Fitting a nanobody to a methyltransferase surface

How can a binder cover a patch of oily side chains while satisfying the polar groups around it? That is the problem posed by this site on a class I SAM-dependent methyltransferase from Caballeronia, where helices and loops mix leucine, isoleucine and alanine with threonine, glutamine and histidine.

The target sequence is: MSWTAGYNNSVAYTTGFYQEQSPTYLNACLVMQRVAPPSIEKFTYCELGFGQGLTSLILAATHPQGDFYACDFNPVHVLAAASIRDEAKLSNLTLPENSFGELAQGKVELPMFDYITMHGIISWISDETRAQIVQFLKRYLKPGGVVQVSYNAMPGLAQVLPLRRSRRGYA

The starting binder, a 117-residue nanobody, is: QVQLQESGGGLVQPGGSLRLSCAASGSISSKSIMGWYRQAPGKQREPVAISLNGKLEFYAEPVKGRFTISRDNAQNKVYLQMNSLKPEDTAVYYCWLVEFGTGEGSWGQGTQVTVSS

Computed backbone of the complex, before any changes:
């Protein structure tokens, strides 16, 4: 088993669309916890570790009011997703080509985000990459912004942890 | 909420073919995403094929080359042509839609596909 940029390349980690990453789902979860959600009328959104990019592609295609960013540790994933984005003519999805270390250090101009999501990556990545994710959240999450983290202990198992300004237990 | 109705499931021998169809009722943007998921006994529901606007198609690896998704945007229908069927394809197949604008997902009731000799 090998690692590329803190990922386990021999394990497929994003093979489908995960509705628990959607703004609508996350907002419903926040309302049920009696927390005011971000507006869905206009928002910024970032997926970390997007894999094949299906979630971000579908969310961008179905939320024209959203400004979507998707970052991945594998440049092959970035190029493949960009090809699909361009063929679909999605103007609201930005796929930075920078390494995640560069993004976490603020070497690229990115907006502040209302939503930052990650599905199934936390348990597969190195300690260095986890630290970079914490740096990214500190730099780019808006006050009142939402972090969603899904742990992938078994296929299809997911936990949605909508946290304001920080991730679950991370404040 | 959009109503989805599947048809075309059934019993088929290994190597056989089936064509599933799904119609979305109501007023649906042609920019909405449609596709197919499946759930085998004791397994989690998994994506099979997804059509983005009828031009871009995504397939799960086990079905690539054997299944073909197609979409009729004017009728808000999606189809799944399933060829070279294997016992491993036995599952309830669900039509699936994500609405343009809201991103809200909807599911059909499912249609059983059984591949057995």

All structures and binding effects described here are computed predictions, not laboratory measurements. Numbering is sequential along each chain, with no antibody scheme. Each variant mutates the template, meaning the best binder so far, in its binding loops, CDR1 to CDR3.

Binder Glu99, in CDR3, only grazes target Thr62. What verdict describes the effect of E99H on binding?

Prediction: Decline, and a large one. The model cannot place this variant with confidence. So slight a contact does not explain the loss, though glutamate may help shape the loop.

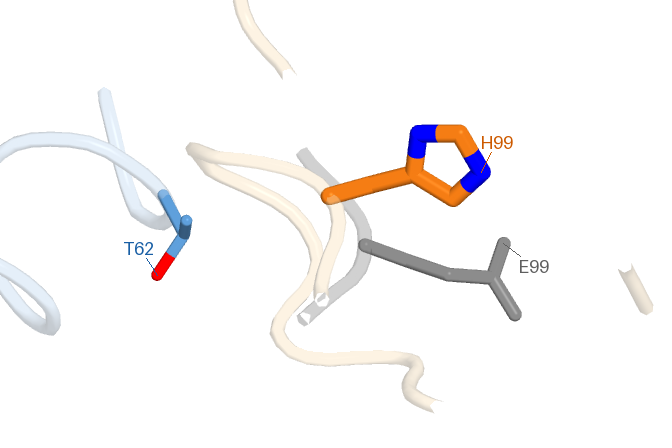
E99H overlaid on the template's pose near target Thr62, with the old side chain gray, the new one orange and target residues blue. Here and below, any dashes link polar atoms that lie close in one sampled model; the description keeps to bonds found in a majority of the models.

Binder Leu52, in CDR2, lightly brushes target Ala61 and Ala88. True or false: L52Q binds less tightly than the template?

Prediction: True, by a wide margin. No reliable binding arrangement emerges, perhaps because a polar amide is a poor partner for alanine methyl groups.

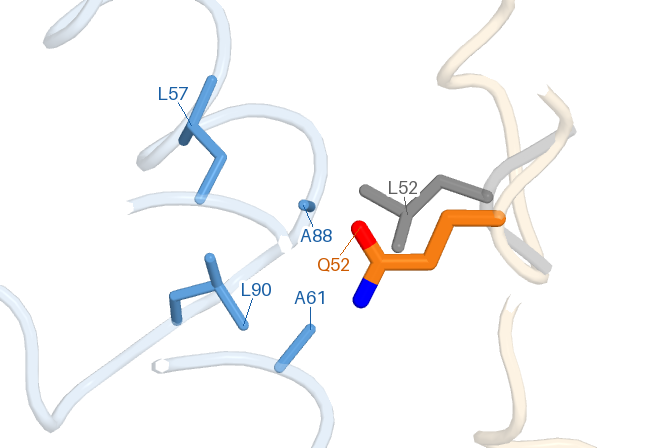
L52Q overlaid on the template's pose, with target Leu57, Ala61, Ala88 and Leu90.

In the binder's CDR3, Val98 rests against target Ile58 and Thr62, while the Gly101 backbone hydrogen-bonds to target Gln65 and the Thr62 backbone. Is V98M+G101V positive, negative or null for affinity?

Prediction: Strongly negative, most likely. The binder's placement becomes uncertain. Methionine may crowd the interface, or valine may strain the loop, but the two effects cannot be separated.

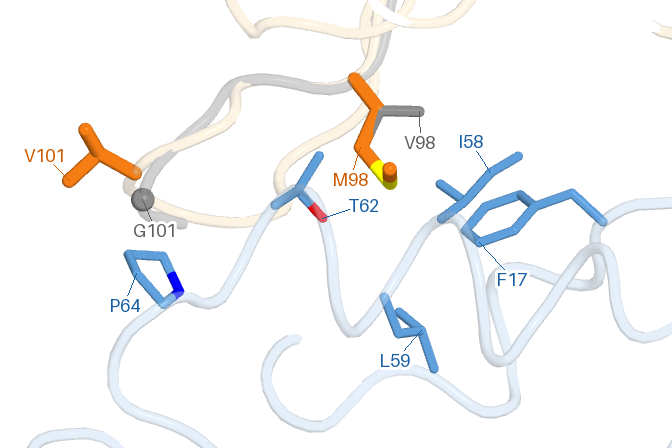
V98M+G101V overlaid on the template's pose, with target Phe17, Ile58, Leu59, Thr62 and Pro64.

Return to binder Leu52, just within reach of target Ala61 and Ala88. Should L52K be considered a gain-of-binding variant?

Prediction: No, it loses a great deal of binding. As with glutamine, there is no convincing complex. Burying a charge among nonpolar side chains is probably costly.

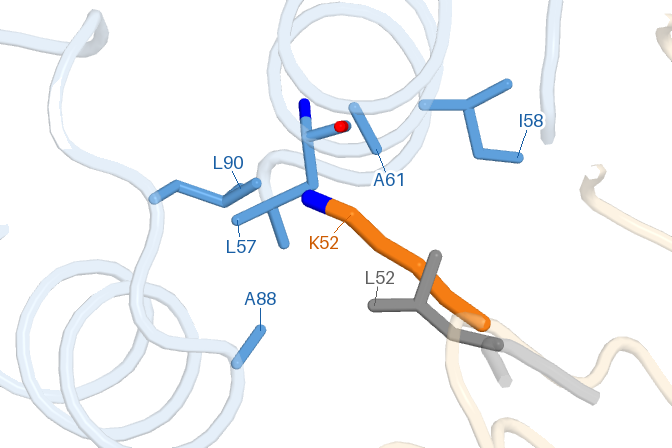
L52K overlaid on the template's pose, with target Leu57, Ile58, Ala61, Ala88 and Leu90.

Binder Gly105, in CDR3, makes faint contact with target Gln19. So, G105R: good idea or bad idea for binding?

Prediction: Bad idea; expected binding drops sharply. The model finds no dependable fit. Arginine may need more room than exists here, or the loop may need glycine's flexibility.

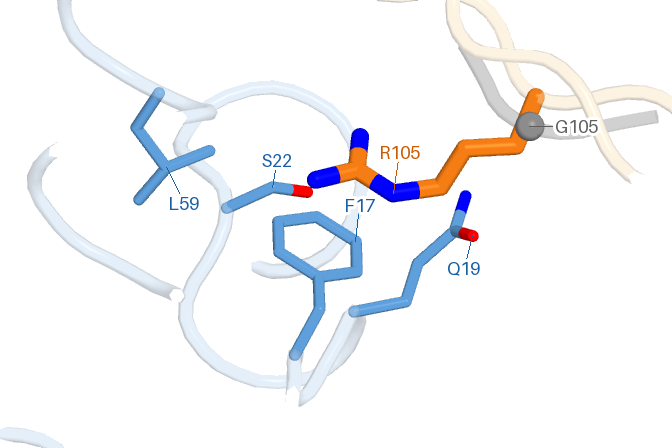
G105R overlaid on the template's pose, with target Phe17, Gln19, Ser22 and Leu59.

Binder Ile50, in CDR2, nestles against target Leu54 and Ile58. What does I50F do to binding?

Prediction: Decline, and a steep one, with no trustworthy docking position. Both side chains are hydrophobic, so the likely trouble is the ring's size and shape.

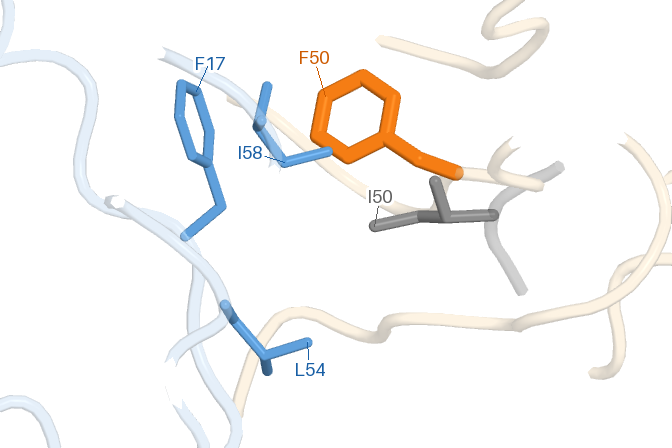
I50F with target Phe17, Leu54 and Ile58.

Binder Leu52 still skims target Ala61 and Ala88. True or false: L52F binds less tightly than the template?

Prediction: False; it is modelled to bind more tightly, and becomes the template. Phe52 lies against target Leu57, Ile58, Ala61, Ala88 and Leu90. The ring appears to fill a nonpolar hollow that leucine underfills and that suits neither glutamine nor lysine.

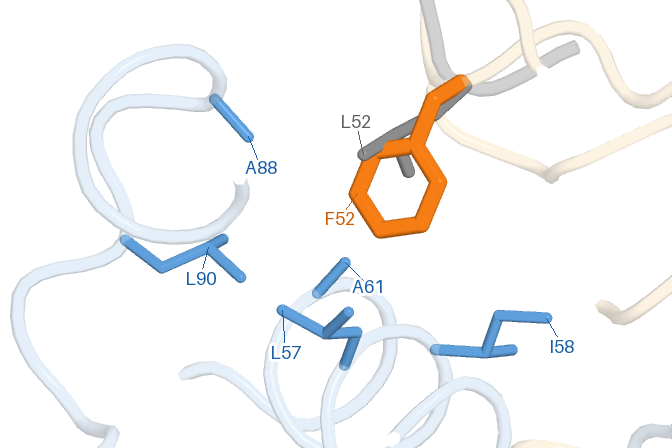
L52F with target Leu57, Ile58, Ala61, Ala88 and Leu90.

Binder Gly103 grazes target Thr62 and His63, as binder Gly105 does target Gln19. Would you rate G103R+G105L positive, negative or null for affinity?

Prediction: Very negative, most likely. The model cannot settle on a complex. Either bulky side chain could keep CDR3 from lying close to the target.

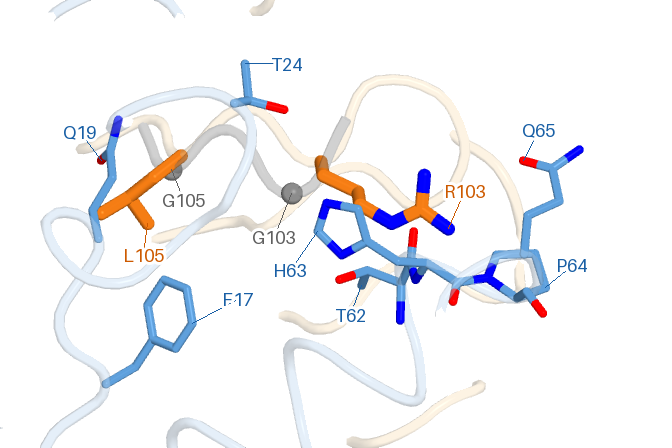
G103R+G105L overlaid on the template's pose, with target residues including Gln19, Thr62 and His63.

In the current template, binder Val98 presses on target Phe17, Ile58 and Thr62. Does V98F count as a gain of binding?

Prediction: No, it loses heavily. The binder adopts a different pose, with Phe98 against target Ile58, Ala61 and Thr62. The ring probably cannot fit valine's space without displacing the binder.

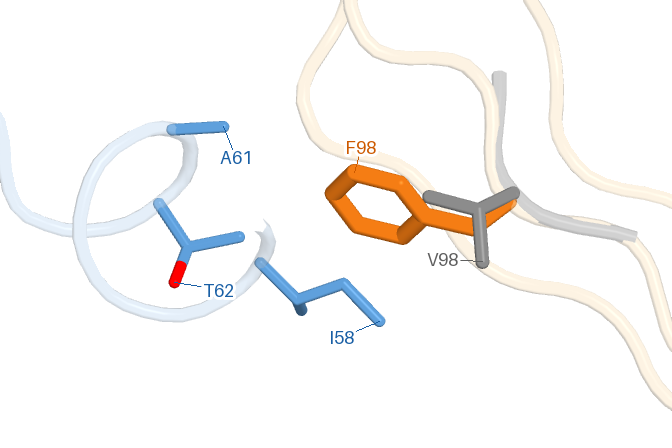
V98F with target Ile58, Ala61 and Thr62, the template overlaid on the variant's pose.

Binder Phe58, in CDR2, leans on target Leu54 and Ile84, and binder Phe100, in CDR3, on target Thr62 and Pro64. How about F58Y+F100V: good or bad for binding?

Prediction: Bad; computed binding falls a long way. Tyr58 keeps target Leu54 and hydrogen-bonds to Gln52 but loses Ile84, while Val100 keeps only target Pro64. Elsewhere, binder Leu56 gains target Ile84 and binder Gly101 bonds to target Gln65, but binder Phe52 loses target Ala61 and Ala88. The lost packing may outweigh the new hydrogen bonds, though neither mutation can be blamed alone.

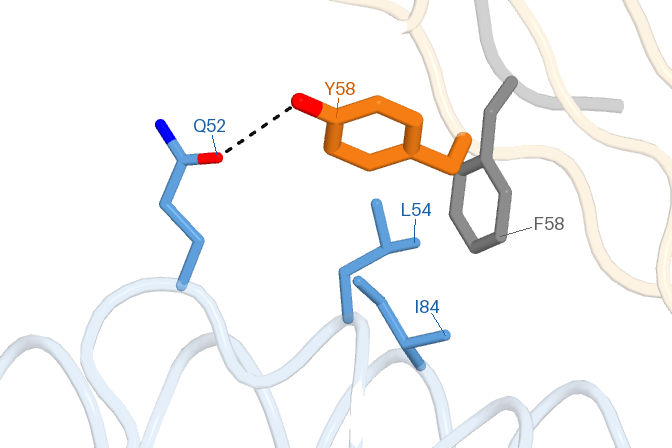
F58Y with target Gln52, Leu54 and Ile84.

Binder Gly101 shares a backbone-to-backbone hydrogen bond with target Thr62, and binder Glu104, also in CDR3, brushes target Gln19. Which word sums up G101A+E104F for binding?

Prediction: Decline. Ala101 keeps the hydrogen bond, and Phe104 just reaches target Thr24. These contacts leave the loss unexplained.

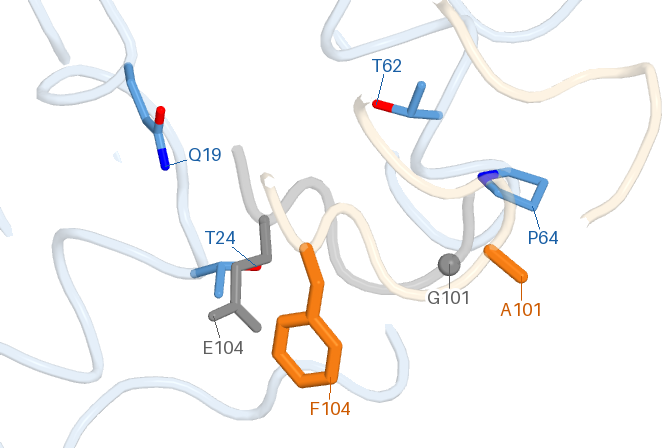
G101A+E104F with target Gln19, Thr24, Thr62 and Pro64.

Binder Phe58 sits against target Leu54 and Ile84, while binder Gly103 hardly meets target Thr62 and His63. True or false: F58L+G103A binds less tightly than the template?

Prediction: False; tighter binding is expected, and both mutations carry forward. Leu58 retains target Ile84, and Ala103 lightly contacts target Phe17, Gln19, Ser22, Leu59, Thr62 and His63. The backbone of binder Gly101 gains a hydrogen bond to target His63, although binder Phe52 and Val98 lose target Ala88 and Thr62, respectively. The added methyl may fill a small gap, or the smaller leucine may let the binder settle; neither is tested alone.

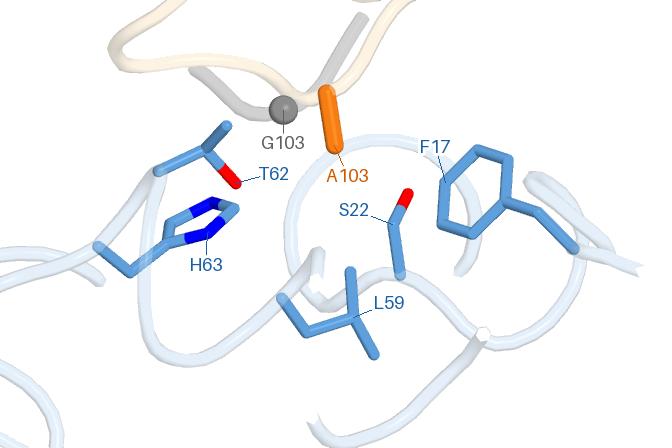
G103A with target Phe17, Ser22, Leu59, Thr62 and His63.

Binder Ile33, in CDR1, rests on target Ile58 and Thr62. Is I33Y positive, negative or null for affinity?

Prediction: Markedly negative, most likely, with no clear placement of the binder. As at binder positions 50 and 98, a ring may be too large where a branched side chain already fits.

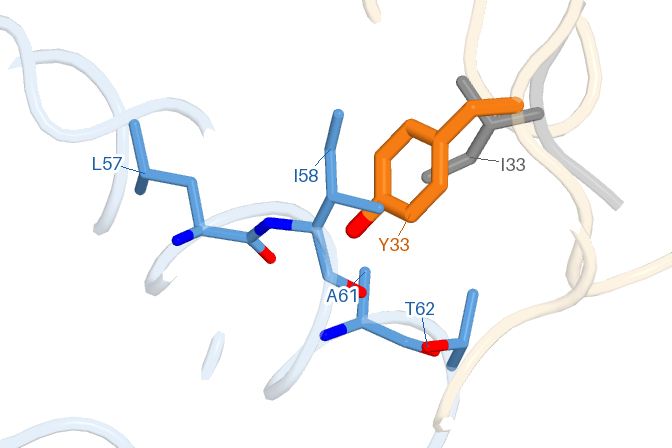
I33Y overlaid on the template's pose, with target Leu57, Ile58, Ala61 and Thr62.

Binder Leu58 contacts target Ile84, and binder Val98 contacts target Phe17 and Ile58. Is L58M+V98T a gain-of-binding variant?

Prediction: No, the loss is large, and the modelled complex is unreliable. Threonine resembles valine in shape but would bring a hydroxyl into oily surroundings. The more flexible methionine could also be responsible.

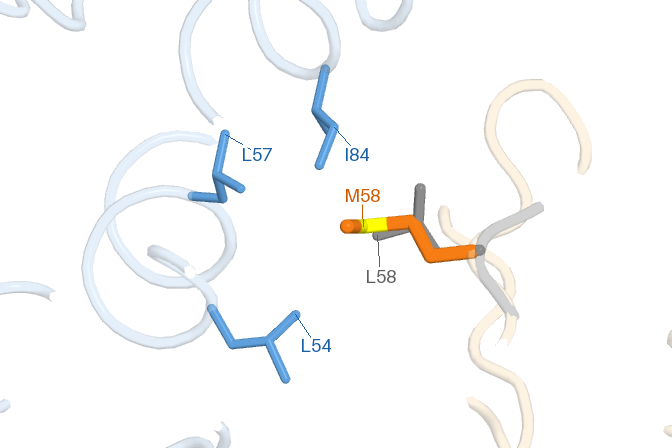
L58M overlaid on the template's pose, with target Leu54, Leu57 and Ile84.

Binder Leu56, in CDR2, lies across target Glu87 and Ala88. And L56A: good idea or bad idea for binding?

Prediction: Good idea; computed affinity rises, and this becomes the template. Ala56 keeps both contacts, while binder Phe52 trades target Ala61 for Ile84. Trimming the leucine may let the nearby ring seat itself better.

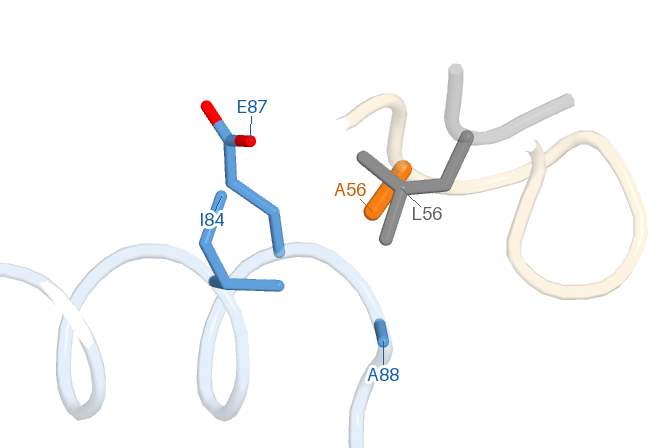
L56A with target Ile84, Glu87 and Ala88.

The best design overall is L52F+L56A+F58L+G103A, predicted to bind far better than the starting nanobody, with a confidently modelled interface.

Its sequence is: QVQLQESGGGLVQPGGSLRLSCAASGSISSKSIMGWYRQAPGKQREPVAISFNGKAELYAEPVKGRFTISRDNAQNKVYLQMNSLKPEDTAVYYCWLVEFGTAEGSWGQGTQVTVSS

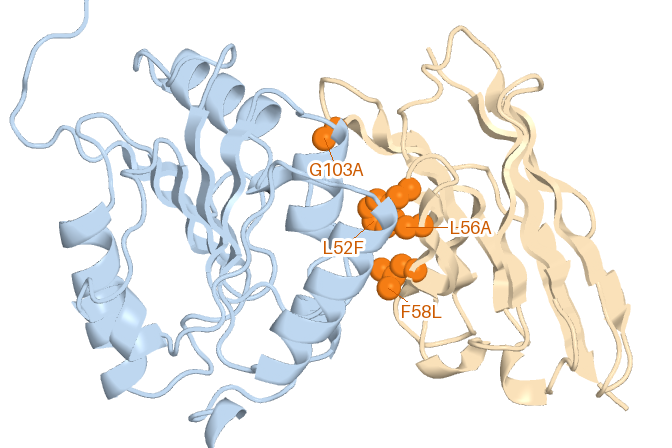
The final complex, with the target pale blue, the binder pale orange and the side chains of L52F+L56A+F58L+G103A as orange spheres.

What does this target want from a binder? The predictions favor a nonpolar surface with closely matched side-chain sizes. In CDR2, that means aromatic Phe52 against target Leu57, Ile58 and Ile84, small Ala56 beside target Glu87 and Ala88, and branched Ile50 on target Leu54. Binder Leu58 covers target Ile84, though it is favored only as a pair with binder Ala103. Framework Pro47 adds contact with target Thr15 and Leu54.

In CDR3, the favored design keeps hydrophobic Trp96 and Val98 on target Phe17 and Ile58, and Phe100 on target Thr62 and Pro64. The binder's backbone supplies the hydrogen bonds, from Gly101 to target Thr62 and His63 and from Gly105 to target Gln19.

The predictions argue against polar or charged side chains at binder position 52, aromatic rings at 33, 50 and 98, histidine at 99 and arginine at 105. Bulk at binder positions 101 and 103 also looks risky, though that evidence comes only from paired mutations.